# Nanobody recognition of a Stenotrophomonas response regulator

The surface that this nanobody covers on its target, a response regulator from Stenotrophomonas, consists of an accessible β-strand and the helices on either side. The strand offers backbone hydrogen bonds, one helix presents proline, glutamine and leucine, and the other carries a tryptophan and arginines. All structures and binding effects described here are predicted, and none is measured.

Target sequence: MPEARPSERNVHRGDDDQIPLPETIVIADANPWVRRELNQHLHPHFGADTIADARSPSEVLQQIADPRCRVLVIDPCMPTIGQTDGIPLLRRVCCLRRDLQILVLARQPQNLLRDKALPRQIAHVCGKNISAAWLRRFIDRALAEAEAA

Starting nanobody: QVQLVESGGGLVQAGGSLRLSCAVSGRTSDYNALGWFRQAPGKEREFVAGIIITQDMFYVADSAKGRFTISRDNAKNSVYLQMDSLKPEDTALYYCAALRATPDTDVTDPSAVDYWGQGTQVTVSS

Structure prediction before any mutation:
């Protein structure tokens, strides 16, 4: 049974109570094939322990409640009750975590950006075919920005 | 060579709208990203909005969120900036930009831009 140990790299106790590796990145998509593909691209670089999945709006909210979560990659159009455009979930996420780095994966990014209800915290929207290299680099920058803050 | 020609600037009252257009010509292999920057008098050139074409990835500056929308027309090789709810602080020379971005490129940094247009003036009066 493989079990990764937390890193012991911390030198100060200020913001170091959180172990920086486990579940720092949340991948949220209702489609299990999308989650599988994203994890296959990300695990080699970040390690499986740093990534947590969210399959539903309630799992998203549970995962981001943990302050260890610094980066959220999310398709917000998750089925709950009827069809939704995902804006209510994004609004809730931004209300709960103003410090969270968010990348929205959308089928029609341009349409989402035109929606005046889109929360101001959402600065990054891309298509669902974003390449592994671009996605990895975004997450690297987002983690670096979260550490500097 | 890539050439960028902006149009659509002008004088508009606060609260009004303008649509900027950028006609892109030349070698399409020389860029994979298009966008808009602006420069107000006495200030540095700053990013407004952009598209990484190959990734369908859109970037919008905080100052433009909810008011400005970038879009692209593949058939006409054009990029547009729809500007709504304009404010006097949006007054600036607006530049179309093209670059060949990699994942390591900071597309919001003016120094990363490979090709600039001549700029089109937007003036917002109260």
């Amino acid at each position: 049974m493989p079990e990764a140990r937390p890193s012991e790299r911390n030198v100060h106790r200020g913001d170091d109570d959180q172990i920086p590796l486990p579940e720092t990145i949340v991948i949220a998509d209702a489609n299990p094939w999308v989650r599988r593909e994203l994890n296959q691209h990300l695990h080699p670089h970040f390690g499986a322990d740093t990534i947590a999945d969210a399959r539903s709006p309630s799992e998203v909210l549970q995962q981001i409640a943990d302050p260890r979560c610094r980066v959220l990659v999310i398709d917000p159009c998750m089925p709950t009750i009827g069809q939704t455009d995902g804006i209510p979930l994004l609004r809730r996420v931004c209300c709960l975590r103003r410090d969270l780095q968010i990348l929205v994966l959308a089928r029609q990014p341009q349409n989402l950006l035109r929606d005046k209800a889109l929360p101001r915290q959402i600065a990054h929207v891309c298509g669902k075919n974003i390449s592994a290299a671009w996605l990895r680099r975004f997450i690297d920058r987002a983690l670096a920005e979260a550490e500097a803050a | 060579q890539v050439q960028l020609v902006e149009s659509g600037g002008g004088l508009v009252q606060a609260g009004g709208s303008l649509r900027l257009s950028c006609a892109v010509s030349g070698r399409t292999s020389d860029y994979n990203a298009l966008g808009w920057f602006r420069q107000a008098p006495g200030k540095e050139r700053e990013f407004v909005a952009g598209i990484i074409i190959t990734q369908d990835m859109f970037y919008v500056a905080d100052s433009a969120k909810g008011r400005f929308t970038i879009s692209r027309d593949n058939a006409k090789n054009s990029v547009y900036l729809q500007m709504d709810s304009l404010k006097p602080e949006d007054t600036a020379l607006y530049y179309c930009a093209a670059l060949r971005a990699t994942p390591d490129t900071d597309v919001t940094d003016p120094s990363a831009v490979d090709y600039w247009g001549q700029g089109t003036q937007v003036t917002v009066s109260s």

In the starting model, the binder's CDR2 loop pairs with target Val125 and Gly127, while CDR3 lies against target Trp134, Arg137 and Arg141. Every substitution is made in the binder. Each mutant is built on and compared with the running best, initially the starting nanobody.

## 1. Tyr59→Trp

Tyr59 in CDR2 rests against His124 of the target strand. For Tyr59→Trp, the predicted binding verdict is favorable, and the mutant becomes the running best.

Trp59 keeps the His124 contact. Binder Val60 gains a backbone hydrogen bond with target Ala123, while binder Lys65 loses its bond to the backbone of target Arg120. The larger ring may settle this segment in a position that extends the strand pairing.

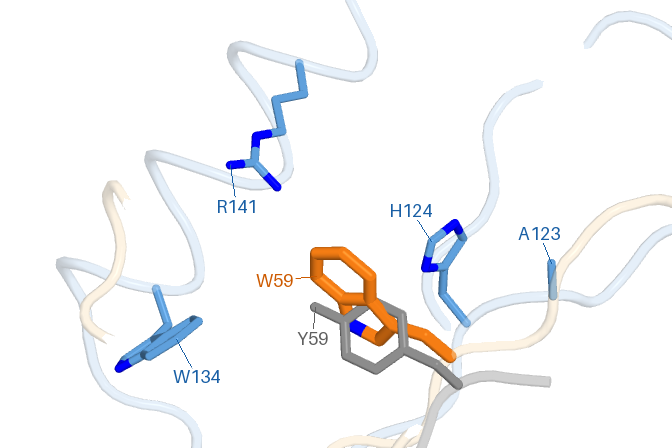
Tyr59→Trp with target Ala123, His124, Trp134 and Arg141, showing the old side chain in gray, the new one in orange and target residues in blue. In every panel, a dashed line is a polar contact in that particular model; some don't hold up in repeat predictions, and the text doesn't count them.

## 2. Thr102→Leu + Pro103→Val

In CDR3, Thr102 only grazes target Trp134, whereas Pro103 nestles against target Ala133, Trp134 and Arg137. The binder with Thr102→Leu + Pro103→Val is predicted to underperform the running best by a wide margin.

No reliable bound arrangement emerges. Removing the proline ring may cost both fit and loop rigidity, although the effects of the two substitutions cannot be separated.

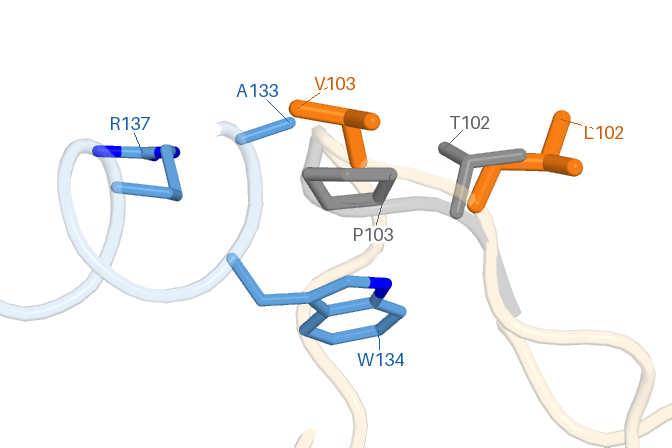
Thr102→Leu + Pro103→Val, overlaid on the earlier design's pose, with target Ala133, Trp134 and Arg137.

## 3. Asp104→Glu

Asp104 in CDR3 forms a salt bridge with target Arg137. In the model, Asp104→Glu makes the nanobody bind about as well as before, and the running best is unchanged.

Glu104 preserves the salt bridge and also lies against the arginine. Either acidic side chain apparently reaches the charge, and the extra methylene brings no evident benefit.

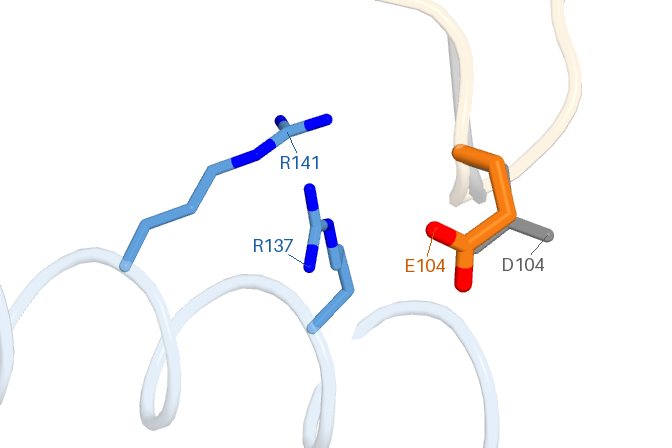
Asp104→Glu with target Arg137 and Arg141.

## 4. Asp104→Pro

The same aspartate, paired with target Arg137, is now exchanged for proline. Computed affinity after Asp104→Pro stands far below that of the running best.

The binder cannot be placed with confidence. Unlike glutamate, proline removes the charge and restricts the backbone, and either change could unsettle CDR3.

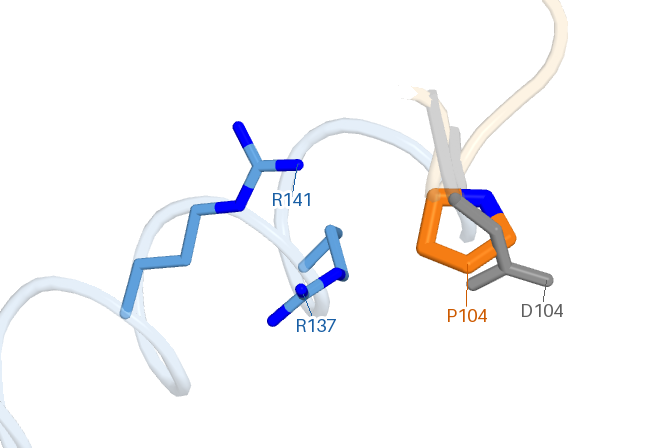
Asp104→Pro, superimposed on the earlier design's pose, with target Arg137 and Arg141.

## 5. Thr105→Tyr + Asp106→Ile

The backbone of CDR3 Thr105 hydrogen-bonds to target Arg141, which binder Asp106 touches only lightly. Thr105→Tyr + Asp106→Ile is expected to yield a much looser binder.

The modelled complex is too uncertain to supply new contacts. Replacing small polar residues with bulky ones may distort the loop, and it also removes a negative charge near a basic helix.

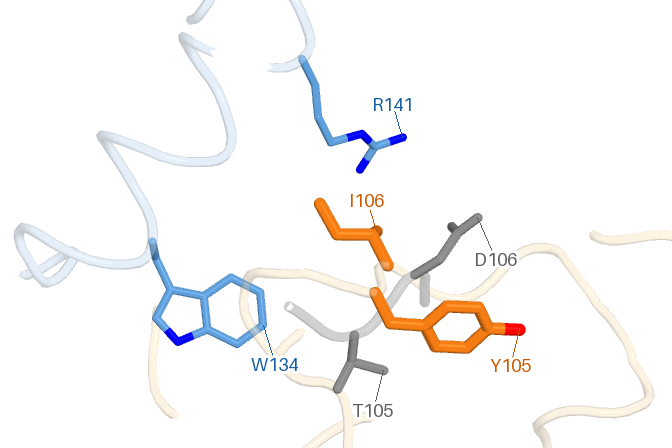
Thr105→Tyr + Asp106→Ile with target Trp134 and Arg141.

## 6. Asp56→Met + Thr102→Glu

Asp56 in CDR2 leans on target Pro109 and shares a backbone hydrogen bond with target Gly127; binder Thr102 sits at the margin of target Trp134. With Asp56→Met + Thr102→Glu in place, predicted binding falls.

Both new residues reproduce the old contacts. Binder Met57 gains contact with target Ile130, but the bond between binder Val60 and target Ala123 disappears. Shorter strand pairing may explain the decline, which cannot be assigned to either substitution alone.

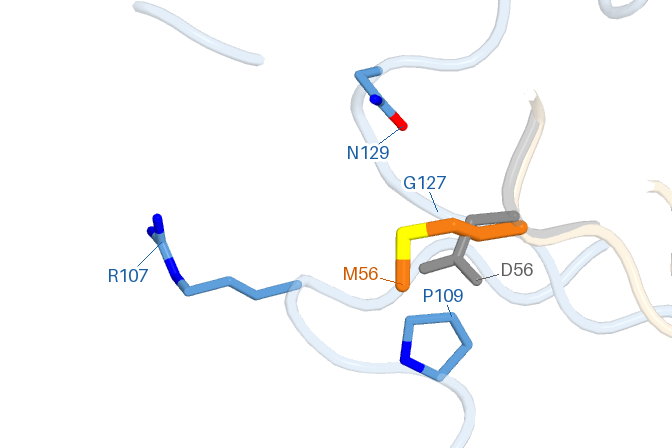
Asp56→Met with target Arg107, Pro109, Gly127 and Asn129.

## 7. Gln55→Leu

Gln55 in CDR2 hydrogen-bonds to the backbone and side chain of target Ser131 and lies against target Trp134. For Gln55→Leu, the computed binding verdict is strongly unfavorable.

No dependable binding mode is found. Leucine could in principle meet the tryptophan, but its side chain cannot form hydrogen bonds, suggesting that the polar link to Ser131 matters.

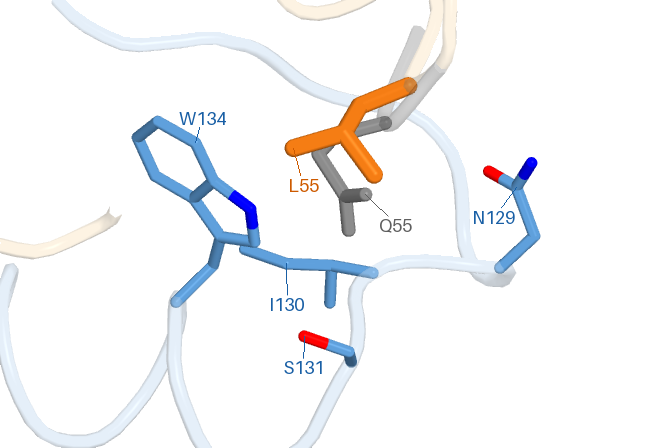
Gln55→Leu with target Asn129, Ile130, Ser131 and Trp134.

## 8. Asp56→Thr + Phe58→Leu

Binder Asp56 and Phe58 both pair with the target strand and touch target Pro109, and the phenyl ring also covers target Gln110 and Leu113. The binder with Asp56→Thr + Phe58→Leu is predicted to underperform the running best.

Backbone pairing survives, but Leu58 does not reach Gln110, which also loses its hydrogen bond to the backbone of binder Arg72. The backbone of binder Thr54 gains a bond to target Asn129. Reduced coverage of the helix is a plausible cause, though Thr56 may contribute.

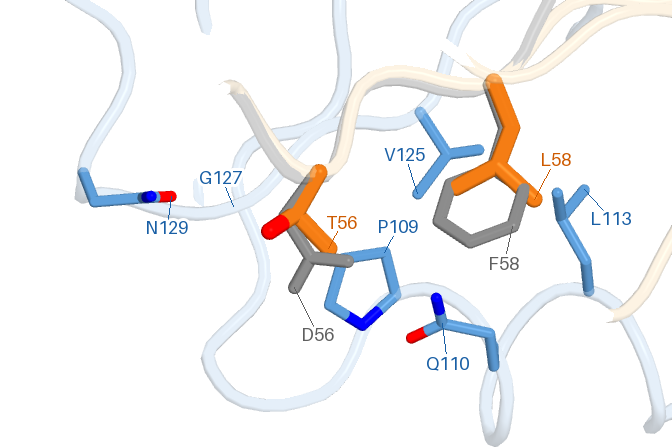
Asp56→Thr + Phe58→Leu with target Pro109, Gln110, Leu113, Val125, Gly127 and Asn129.

## 9. Thr102→Val

Binder Thr102, in marginal contact with target Trp134, has its hydroxyl replaced by a methyl group. Thr102→Val is predicted to make the nanobody bind far worse.

The mutant has no trustworthy placement, and the slight original contact does not explain so large a loss. Polarity may support the loop itself: the mutant containing Glu102 retains a defined interface, whereas those containing valine or leucine here do not.

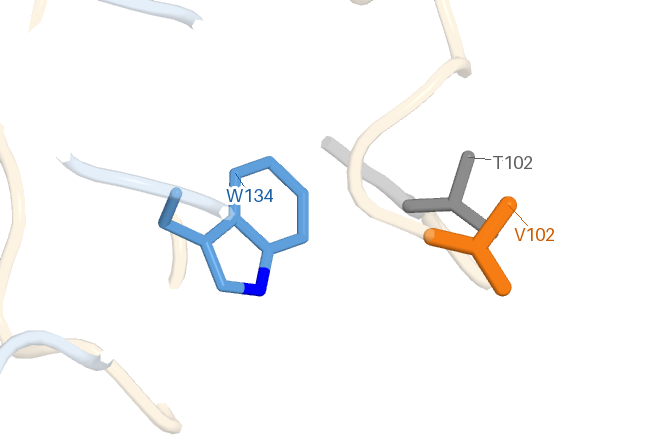
Thr102→Val with target Trp134.

## 10. Thr105→Gly

Binder Thr105 engages target Arg141 through its backbone. Modelled affinity after Thr105→Gly stands far below that of the running best.

The bound geometry is unresolved. Glycine could make the same backbone bond, so the loss more likely reflects added flexibility. Together with the mutant containing Tyr105, this suggests that threonine helps shape the loop.

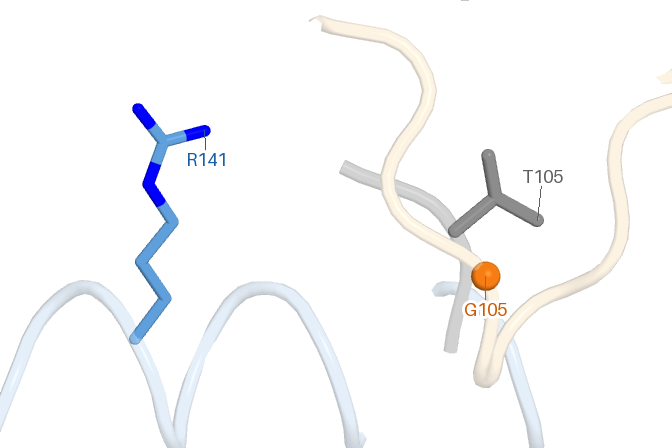
Thr105→Gly with target Arg141.

## 11. Ala101→Ser + Asp106→Gly

In CDR3, Ala101 sits against target Trp134 and Asp106 brushes target Arg141. Ala101→Ser + Asp106→Gly yields a far looser binder in the prediction.

New contacts cannot be assigned reliably. Serine brings a hydroxyl to a nonpolar contact, while glycine removes a charge and frees the backbone; either or both could be responsible.

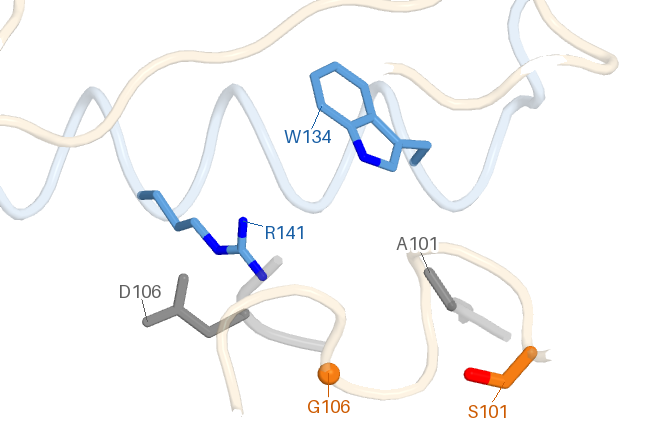
Ala101→Ser + Asp106→Gly with target Trp134 and Arg141.

## 12. Asp56→His + Ala101→Leu

Binder Asp56 and Ala101 meet different target helices, at Pro109 and Trp134 respectively. With Asp56→His + Ala101→Leu in place, computed binding falls steeply.

No convincing complex is obtained. Leucine may crowd a space suited to alanine, and histidine may disturb CDR2. Neither is tested alone, so both explanations remain tentative.

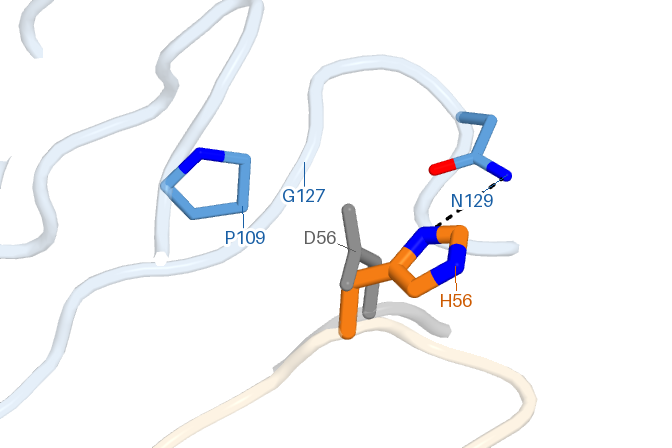
Asp56→His with target Pro109, Gly127 and Asn129.

## 13. Met57→Tyr

Met57 in CDR2 contacts Cys126 on the target strand and Phe138 on the adjacent helix. For Met57→Tyr, the predicted binding verdict is favorable, and Tyr57 joins Trp59 in the running best.

Tyr57 keeps Cys126, gives up Phe138, and both touches and hydrogen-bonds to target His124. Binder Val60 now rests on target Ala123, and the backbone of binder Pro103 bonds to target Arg137. Binder Thr69 loses contact with target Arg114, and binder Thr105 its bond to target Arg141. A ring bearing a hydroxyl seems to suit this partly polar stretch of strand.

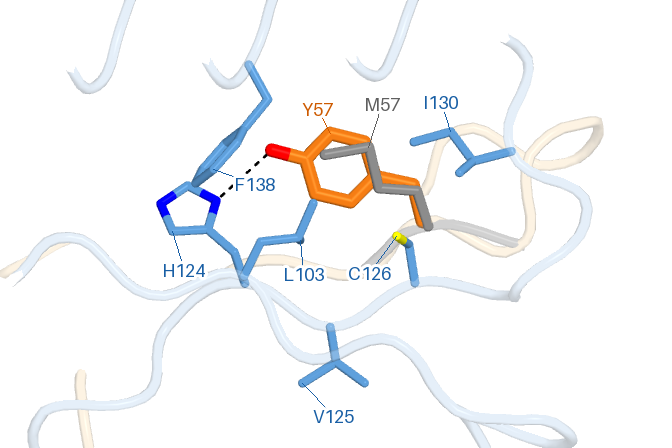
Met57→Tyr with target Leu103, His124, Val125, Cys126, Ile130 and Phe138.

## 14. Tyr57→Lys

Binder Tyr57 spans target His124 and Cys126. The binder with Tyr57→Lys is expected to underperform the running best severely.

Its position on the target becomes uncertain. Methionine and tyrosine are both accommodated here, so the likely difficulty is burying a positive charge among largely nonpolar neighbors.

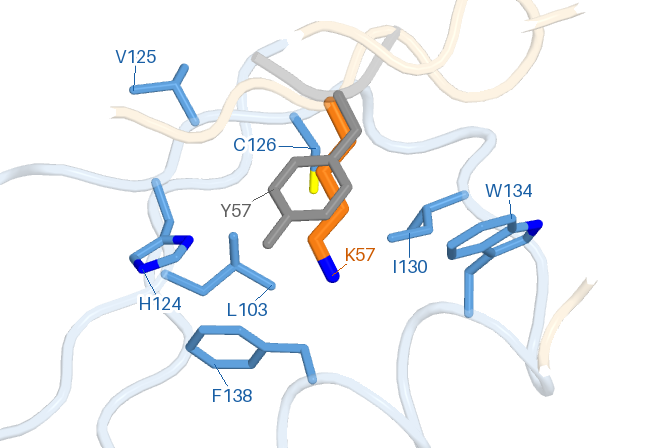
Tyr57→Lys, overlaid on the earlier design's pose, with target residues including His124, Cys126, Ile130 and Phe138.

## 15. Phe58→Asn

Binder Phe58 covers target Pro109, Gln110 and Leu113 while its backbone pairs with target Val125. Predicted affinity after Phe58→Asn stands far below that of the running best.

The model settles on no clear interface. Small, polar asparagine probably forfeits hydrophobic contact that leucine partly preserves in the earlier double mutant.

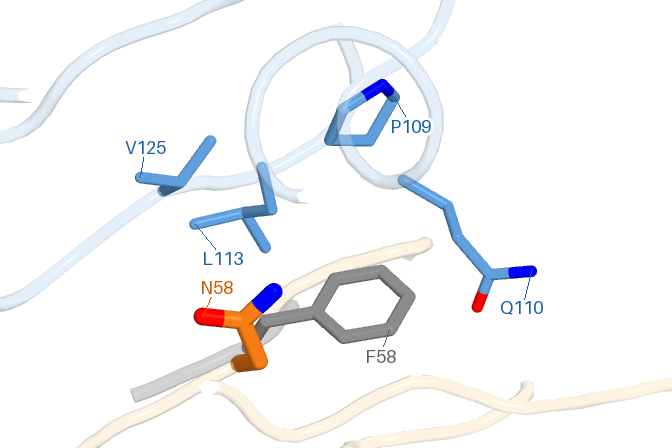
Phe58→Asn, superimposed on the earlier design's pose, with target Pro109, Gln110, Leu113 and Val125.

## 16. Gln55→Glu + Asp114→Glu

Binder Gln55 engages target Ser131 and Trp134, whereas Asp114 in CDR3 has no persistent target contact. Gln55→Glu + Asp114→Glu is predicted to yield a tighter binder, and both substitutions enter the running best.

Glu55 retains the glutamine's contacts and adds a backbone hydrogen bond with target Gly127. Binder Asp84, in the framework, gains a salt bridge with target Lys116, while Glu114 still makes no lasting contact. Unlike leucine, glutamate can accept hydrogen bonds from Ser131, which plausibly suits the site, but neither substitution can be credited separately.

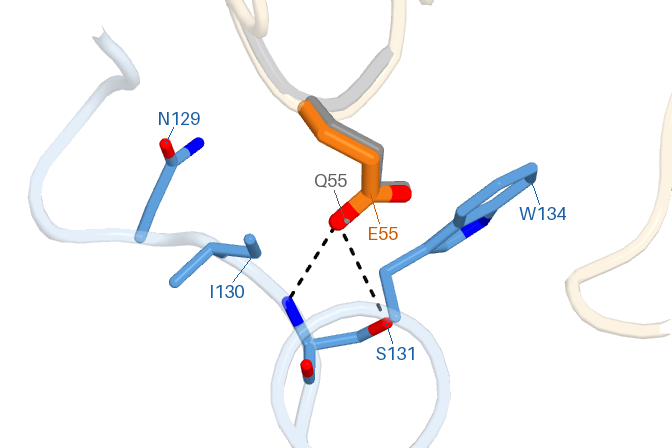
Gln55→Glu with target Asn129, Ile130, Ser131 and Trp134.

## The final design and the target's preferences

The best design overall carries Gln55→Glu + Met57→Tyr + Tyr59→Trp + Asp114→Glu. It is predicted to bind far better than the starting nanobody, and its interface is modelled with confidence.

Final nanobody: QVQLVESGGGLVQAGGSLRLSCAVSGRTSDYNALGWFRQAPGKEREFVAGIIITEDYFWVADSAKGRFTISRDNAKNSVYLQMDSLKPEDTALYYCAALRATPDTDVTDPSAVEYWGQGTQVTVSS

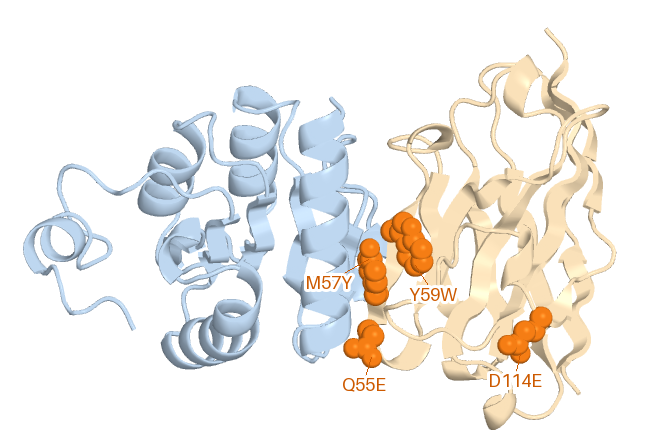
The final complex, with the target in pale blue, the binder in pale orange and side chains that differ from the start as orange spheres.

The predictions favor a binder that pairs its backbone with the target from Ala123 to Gly127, using positions 55, 56, 58 and 60, and lines that segment with aromatic side chains. Tyrosine at 57 and tryptophan at 59 meet target His124, and phenylalanine at 58 covers the helix from target Pro109 to Leu113. Position 55 is best served by a hydrogen-bond acceptor for target Ser131. Aspartate remains at 56, although its alternatives are tested only in pairs.

In CDR3, the predictions favor conservation. Binder Ala101 and Pro103 provide compact nonpolar contacts with target Trp134, and the threonines at 102 and 105 appear to support the loop. Acidic residues suit the target's arginines: position 104 accepts aspartate or glutamate, although in the final model the salt bridge runs from binder Asp106 to target Arg141.

The changes to avoid, on these predictions, are an aliphatic side chain at 55 or 102, a positive charge at 57, a small polar residue at 58, proline at 104 and glycine at 105.